Minibinder mutants against an Oscillospiraceae head decoration protein

The target is a head decoration protein from Oscillospiraceae, and the sequence here may be a single domain of it. The binding site consists mostly of loops and is occupied by a 70-residue minibinder.

Target sequence: MSKNLMNKVGECGQDNLIARLFPRALTVGVKIVAGAGKLERGTVLSRKPDGTCEVMDTGGTPAYILADPVDASGGDAVAAVAYRSGNFNPNAVIVASDYTLTAADKDTLRKYDIVFTNMMAE

Starting binder: SLYEKVLRRAIREIRRNPDLYDYDIGMKVLRYLKRLAPNLSEQTYEEMINDIYYTAKYLVENGLYSEDDQ

Predicted complex (target, then binder):
Amino acid sequence: MSKNLMNKVGECGQDNLIARLFPRALTVGVKIVAGAGKLERGTVLSRKPDGTCEVMDTGGTPAYILADPVDASGGDAVAAVAYRSGNFNPNAVIVASDYTLTAADKDTLRKYDIVFTNMMAE
Amino acid sequence: SLYEKVLRRAIREIRRNPDLYDYDIGMKVLRYLKRLAPNLSEQTYEEMINDIYYTAKYLVENGLYSEDDQ
Repeated sequence: MSKNLMNKVGECGQDNLIARLFPRALTVGVKIVAGAGKLERGTVLSRKPDGTCEVMDTGGTPAYILADPVDASGGDAVAAVAYRSGNFNPNAVIVASDYTLTAADKDTLRKYDIVFTNMMAE
Repeated sequence: SLYEKVLRRAIREIRRNPDLYDYDIGMKVLRYLKRLAPNLSEQTYEEMINDIYYTAKYLVENGLYSEDDQ
């Protein structure tokens, strides 16, 4: 199967971030706070009251999943592309060190049609 | 046709459930599709619901539905 071949070879190629086609994985432009560092595709972003985003961590309000890598190490906020909806592999998302998405975080993300489905090999 | 039946149902479900999320409404429509056509592959269900639901959502958002879909 071509999908399985890609996943088997995908340890060397494409990631397994998108788990299913429904809901549709739609993107929007977001702003990442200055100094957030280098962020990888699959980073869960929290939305601050001022509308900028940072890596999901304790006390954050999760809202997006970063679609493309971005370097926010500089002194200015940077534009990035993030998923505002989709069905993602929970084992492929990234949050702050020592943080784990809670059930409440997942309920919050569900309000944006961001849901999770395990991509088990069985 | 099966497509038309499920599309009409999706339009109705979206209109009747303005407070539900797309995923929740889409799952209602998928259950209906599975009831009408229980022997399709999971890939076919996924492809059909993705097409039908977002077509229905477009139609509802733009007022492009018949009064019979109430």

One side of the site is the target loop of Arg20, Leu21, Phe22, Pro23 and Arg24, which faces the binder's third helix. The other includes target Arg110, Lys111, Asp113 and Val115, which meet the binder's second helix and the loop before it. All structures here are predicted, and the binding outcomes are computed from them, not measured. Each mutant is made from and compared with the running best, initially the starting binder.

The first mutant, D24E with E46R, comes out behind in the prediction. In the starting binder, Asp24 forms a salt bridge with target Arg110, while Glu46 rests against target Arg20 and Leu21 and hydrogen bonds to the Leu21 backbone. The mutant cannot be placed reliably on the target. A positive charge near Arg20 may be repelled, and the longer acid may fit Arg110 less well, but the effects cannot be separated.

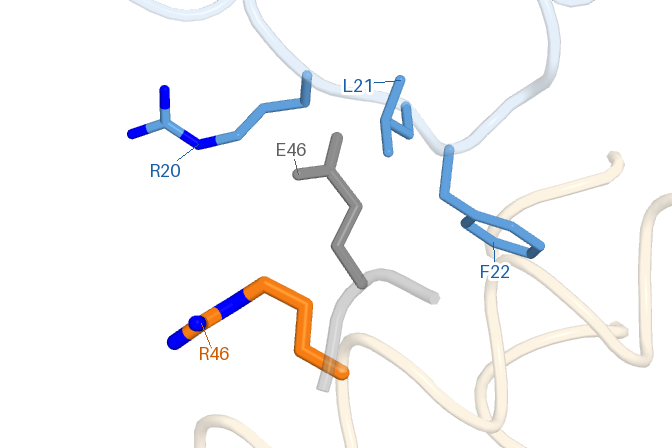
Binder mutation E46R, with the old side chain in gray, the new one in orange, and target Arg20, Leu21 and Phe22 in blue. Each close-up shows one of several predicted models, with close polar atoms joined by dashes; the discussion ignores those that don't recur across predictions.

Pairing D24E with Y54W is computed to be unfavorable. Binder Tyr54 lies against target Phe22 and Arg24 and hydrogen bonds to the Arg24 backbone. Tryptophan is still aromatic but is bulkier and lacks the hydroxyl, so it may not reproduce that arrangement. The mutant's pose is uncertain, and the change at Asp24 could also be responsible.

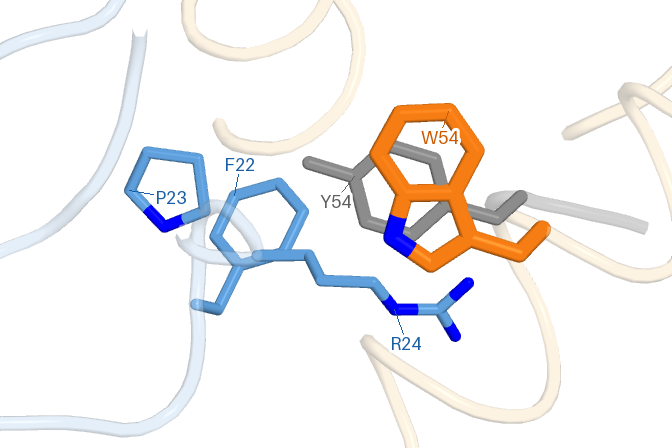
Y54W beside target Phe22, Pro23 and Arg24.

With Y21E and Y54W, predicted affinity falls. Binder Tyr21 sits in a loop and leans on target Arg110 and Lys111. Glutamate would complement their charges, but no dependable complex emerges to show such a pairing, and any benefit may be outweighed by replacing the two tyrosines.

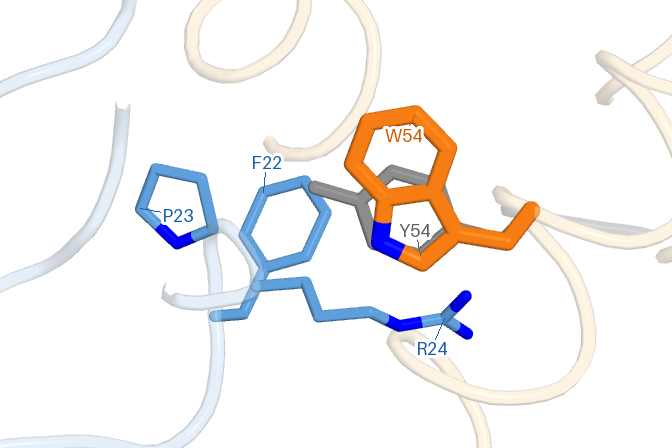
Y54W overlaid on the earlier design's pose, with target Phe22, Pro23 and Arg24.

The Y21F and E46K mutant is a poorer predicted binder, with no trustworthy placement. Phenylalanine preserves the ring at position 21, whereas lysine reverses the charge at 46. Both mutants with a basic residue there have fallen behind, which is consistent with repulsion from target Arg20, although neither tests that change alone.

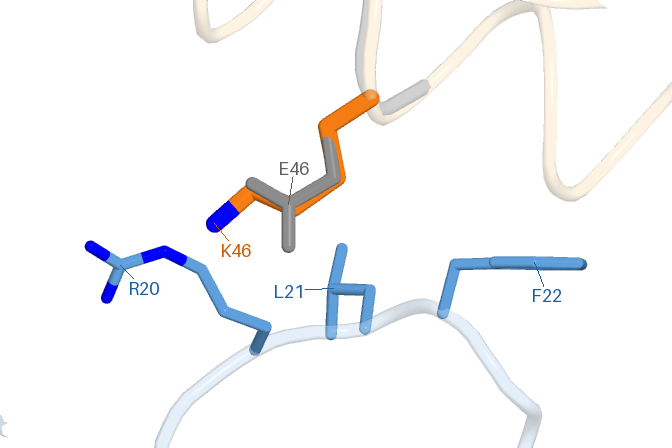
E46K overlaid on the earlier design's pose, with target Arg20, Leu21 and Phe22.

Combining D22L with E46R is predicted to be harmful. Binder Asp22 touches target Asp113, bringing two negative charges close together. Leucine removes that apparent conflict, but arginine may again introduce another near target Arg20. The modelled complex is too uncertain to show what either does.

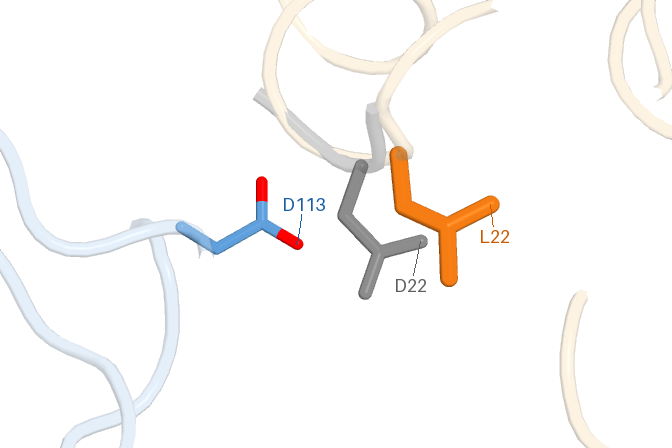
D22L overlaid on the earlier design's pose, next to target Asp113.

Y21Q together with D22R comes out behind in the prediction. Arginine could in principle pair with target Asp113, while glutamine gives up the ring that lay against target Arg110 and Lys111. With no reliable pose, contacts cannot explain the result, and the starting binder remains the running best.

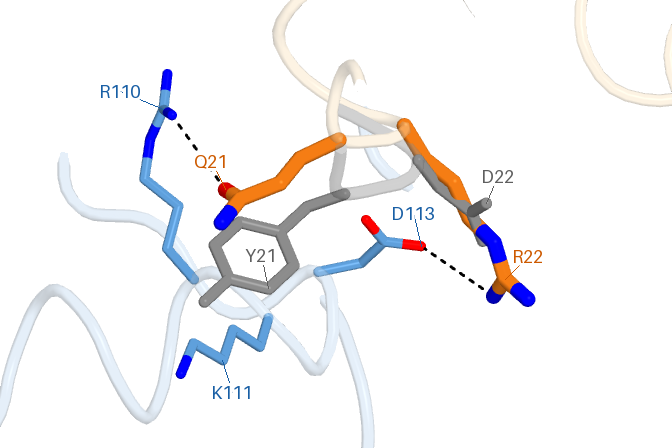
D22R and Y21Q with target Arg110, Lys111 and Asp113.

Predicted affinity rises with N50T and Y53F. Binder position 50 only grazes target Leu21, Phe22 and Arg24, as either asparagine or threonine, and the ring at 53 stays against Phe22. The contacts therefore offer no clear explanation, though a less polar ring may suit its hydrophobic neighbor. Both mutations are carried forward.

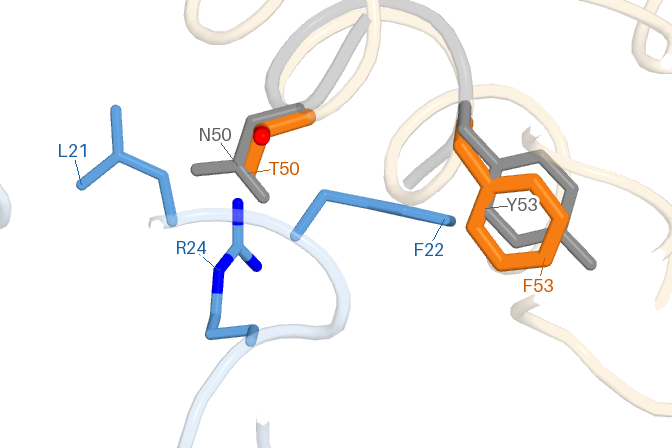
N50T and Y53F with target Leu21, Phe22 and Arg24.

F53Q with Y54L gives a much poorer predicted binder. In the running best, both of these binder rings contact target Phe22, and Tyr54 also bonds to the target backbone at Arg24. The mutant has neither ring nor the hydroxyl and finds no convincing pose, suggesting that this aromatic pair helps seat the third helix.

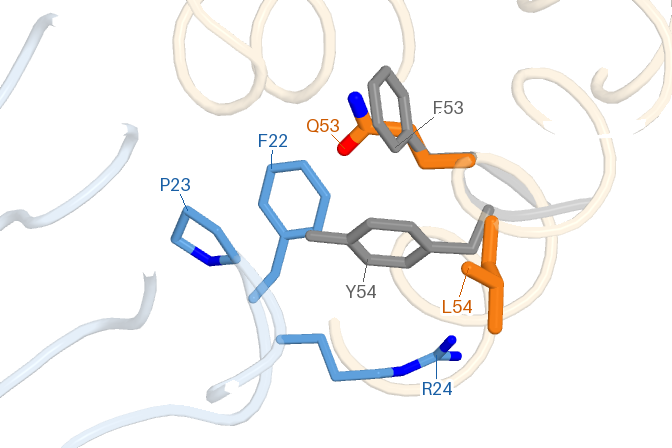
Y54L and F53Q overlaid on the earlier design's pose, with target Phe22, Pro23 and Arg24.

T50E alone comes out far ahead in the prediction. Where threonine hardly reached the target, binder Glu50 lies against Leu21 and forms a salt bridge with Arg24. Length and charge probably both contribute: the methylene groups can meet the leucine while the carboxylate extends to the arginine. This mutant becomes the running best.

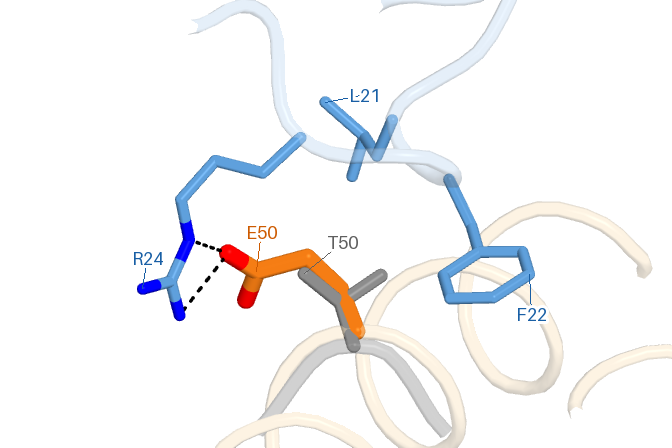
T50E beside target Leu21, Phe22 and Arg24.

The combination of Y21P and E46Y is predicted to be helpful. Binder Pro21 retains the tyrosine's contact with target Lys111 and may stiffen its own loop. In the running best, Glu46 makes a salt bridge to target Arg20 as well as its contact and backbone hydrogen bond with Leu21. Tyr46 gives these up and lies against Arg20 and Phe22, so a broad ring appears able to stand in for the polar interactions. Neither mutation can be credited separately, and both are kept.

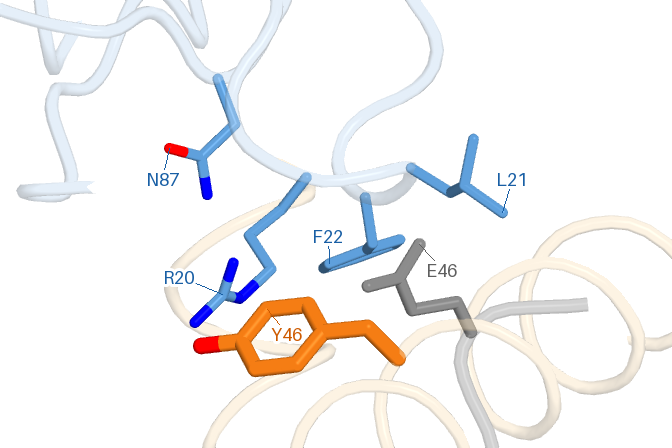
E46Y among target Arg20, Leu21, Phe22 and Asn87.

With E47A and E50I, predicted affinity falls sharply. Binder Glu47 only brushes target Leu21, whereas Glu50 supplies the salt bridge to target Arg24, which isoleucine cannot make. Given the effect of T50E alone, losing Glu50 is the likelier cause, though the mutant has no dependable pose to confirm it.

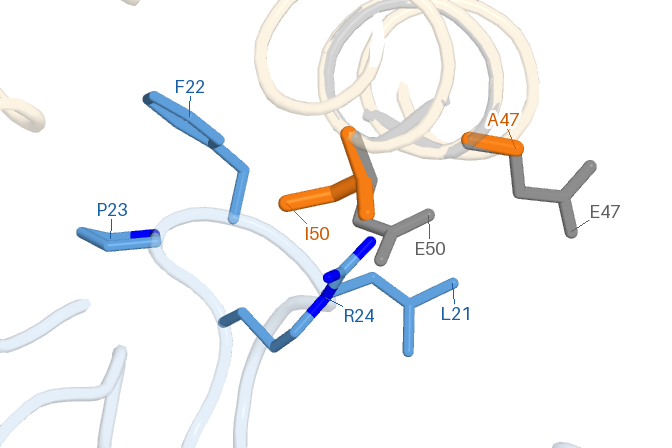
E50I and E47A overlaid on the earlier design's pose, with target Leu21, Phe22, Pro23 and Arg24.

The single mutation Y54E is computed to be strongly unfavorable. Binder Glu54 gains a salt bridge with target Arg24, and Glu47 settles against target Leu21, but position 54 loses its contact with Phe22 and its hydrogen bond to the Arg24 backbone. An extra charge pair seems a poor exchange for the tyrosine's ring and hydroxyl, perhaps because Glu50 already engages that arginine.

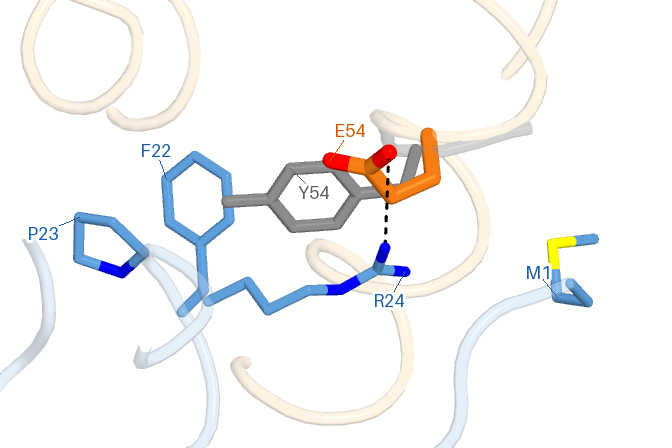
Y54E with target Met1, Phe22, Pro23 and Arg24.

M27F plus Y54E comes out far behind in the prediction, and its placement is unresolved. Binder Met27 reaches target Phe22 from the second helix, where a rigid ring might fit less easily than flexible methionine. Y54E is costly enough alone, however, that little can be concluded about M27F.

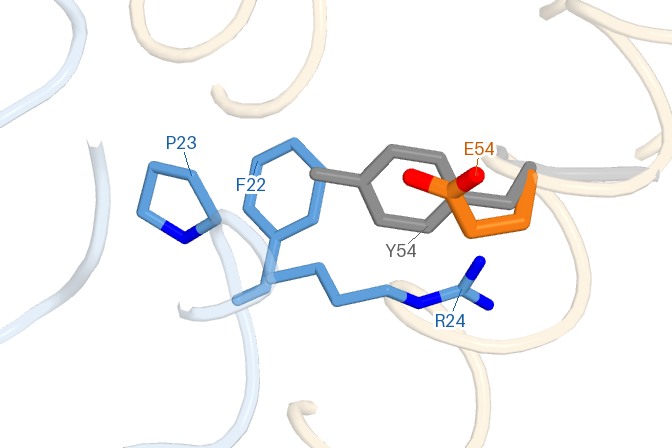
Y54E overlaid on the earlier design's pose, with target Phe22, Pro23 and Arg24.

The mutant carrying D24A and E47Y is a far poorer predicted binder. Alanine cannot preserve binder Asp24's salt bridge with target Arg110, and tyrosine adds bulk at the edge of the interface near target Leu21. The missing bridge is a plausible cause, but with two changes and no credible pose, this remains an inference.

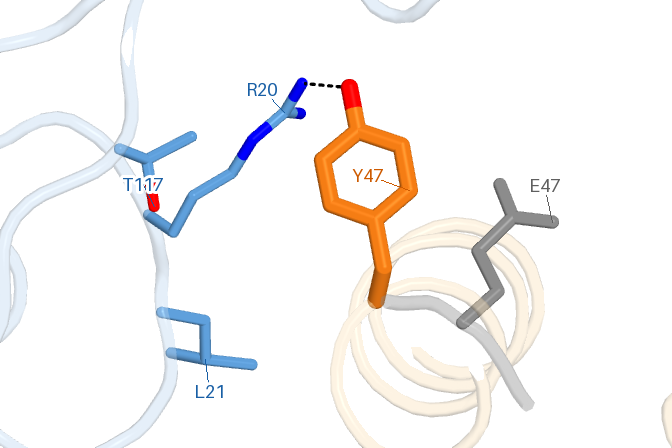
E47Y with target Arg20, Leu21 and Thr117.

Together, D22L and Y54E are predicted to be very harmful. Binder Leu22 touches target Phe22 and Asp113 and keeps a backbone hydrogen bond to the latter, while Glu54 is left with only a salt bridge to target Arg24. Elsewhere, binder Pro21, Glu47 and Glu50 gain contacts with target Arg110, Leu21 and Phe22 respectively, and binder Tyr23 loses its backbone hydrogen bond to Asp113. The scattered gains apparently cannot replace what Tyr54 provided.

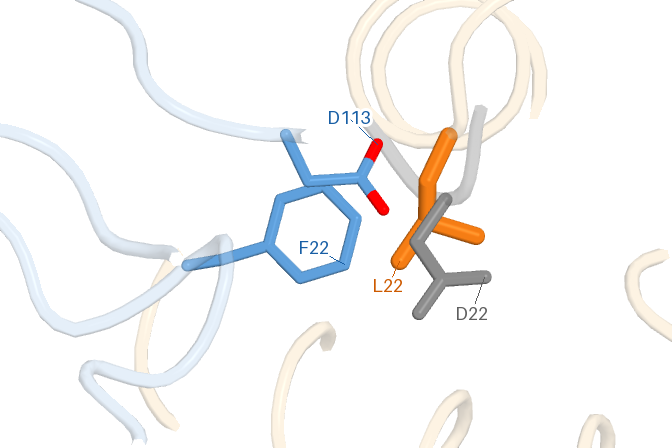
D22L beside target Phe22 and Asp113.

I49K makes predicted affinity fall steeply. Binder Ile49 belongs to the hydrophobic group surrounding target Phe22. The mutant cannot be positioned with confidence, but lysine would probably bring a charge into a nonpolar contact while removing the branched side chain that fitted there.

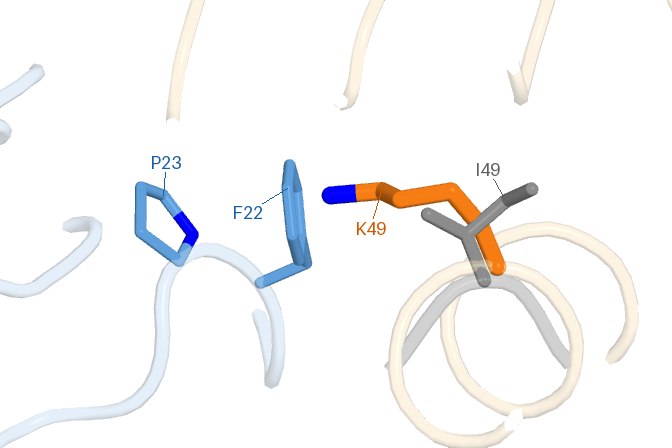
I49K overlaid on the earlier design's pose, with target Phe22 and Pro23.

Y46W with Y54E is computed to be highly unfavorable. Binder Trp46 contacts target Arg20 and Phe22 as tyrosine did, while Glu54 again trades the Phe22 contact and backbone hydrogen bond for a salt bridge with target Arg24. Y54E could account for the loss, leaving the merit of tryptophan at 46 unsettled.

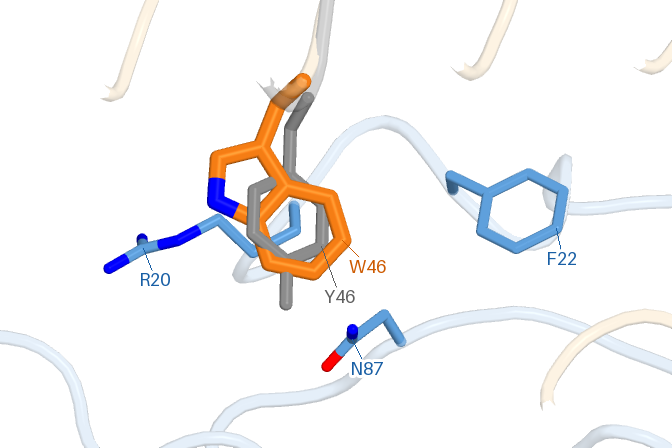
Y46W with target Arg20, Phe22 and Asn87.

On its own, D22L comes out behind in the prediction. Leucine removes the like charge beside target Asp113 while keeping the contact and backbone hydrogen bond, and binder Glu47 gains contact with target Leu21. These contacts do not explain the decline. One possibility is that aspartate, which often stabilizes the beginning of a helix, helps shape the binder here.

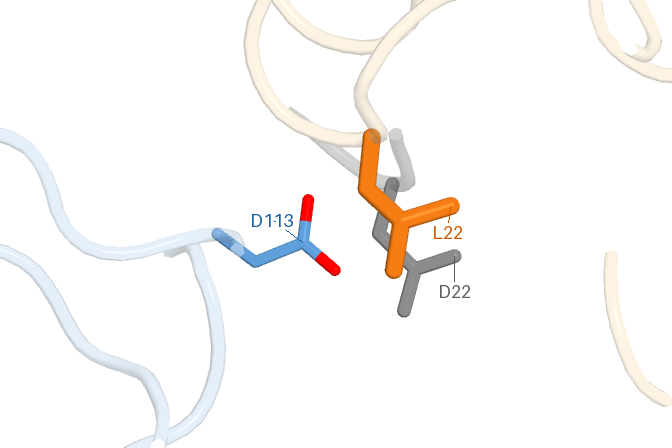
D22L next to target Asp113.

E47L is predicted to be harmless, leaving the design about level with the running best. Either side chain only skims target Leu21, which suggests that this position contributes little to the interface. The mutation is not carried forward.

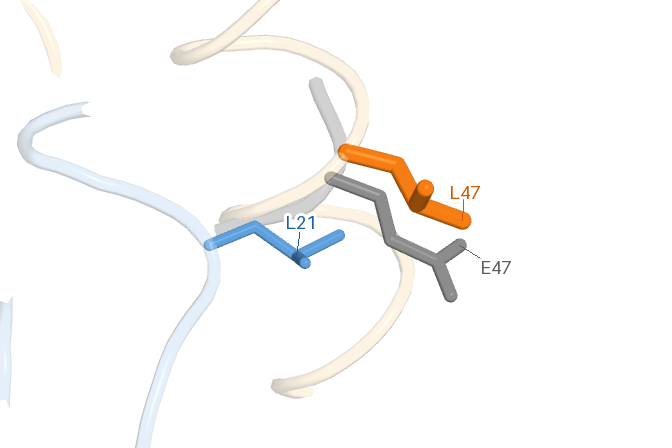
E47L next to target Leu21.

The best design overall carries Y21P, E46Y, N50E and Y53F relative to the start, with position 50 changed by way of threonine. It is a far better predicted binder than the starting design, and its interface is modelled with confidence.

Final sequence: SLYEKVLRRAIREIRRNPDLPDYDIGMKVLRYLKRLAPNLSEQTYYEMIEDIFYTAKYLVENGLYSEDDQ

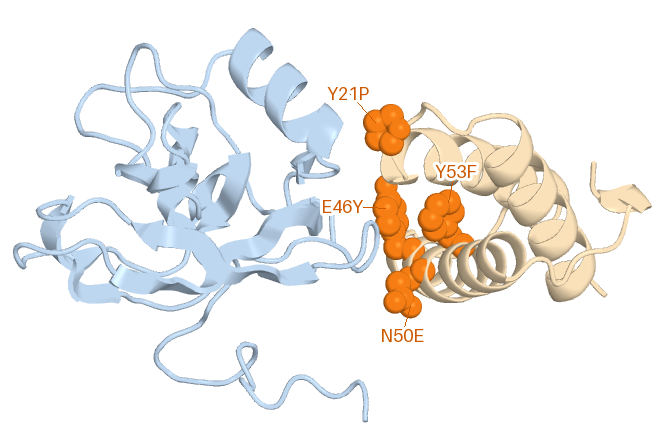
The whole final complex, with the target in pale blue, the binder in pale orange and side chains that differ from the start as orange spheres.

The predictions favor a binder that surrounds target Phe22 with hydrophobic and aromatic side chains, here Tyr23, Met27, Tyr46, Ile49, Phe53 and Tyr54. Single mutations give the clearest support to a nonpolar residue at 49 and to tyrosine at 54, which also hydrogen bonds to the target's Arg24 backbone. Binder Tyr23 was never varied, but it spans both sides of the site, touching target Phe22, Pro23, Arg110 and Val115.

Around this core, the predictions favor acids that reach the target's arginines: binder Glu50 for Arg24 and, on less direct evidence, Asp24 for Arg110. Proline at 21 and tyrosine at 46 are favorable as a pair, aspartate is preferred to leucine at 22 despite the neighboring negative charge, and position 47 accepts glutamate or leucine. The changes to avoid are charged replacements for Ile49 or Tyr54, even one that adds a salt bridge, and the loss of Glu50. Basic residues at 46 and substitutions of Asp24 also look unfavorable in the predictions, though they were tested only alongside other mutations.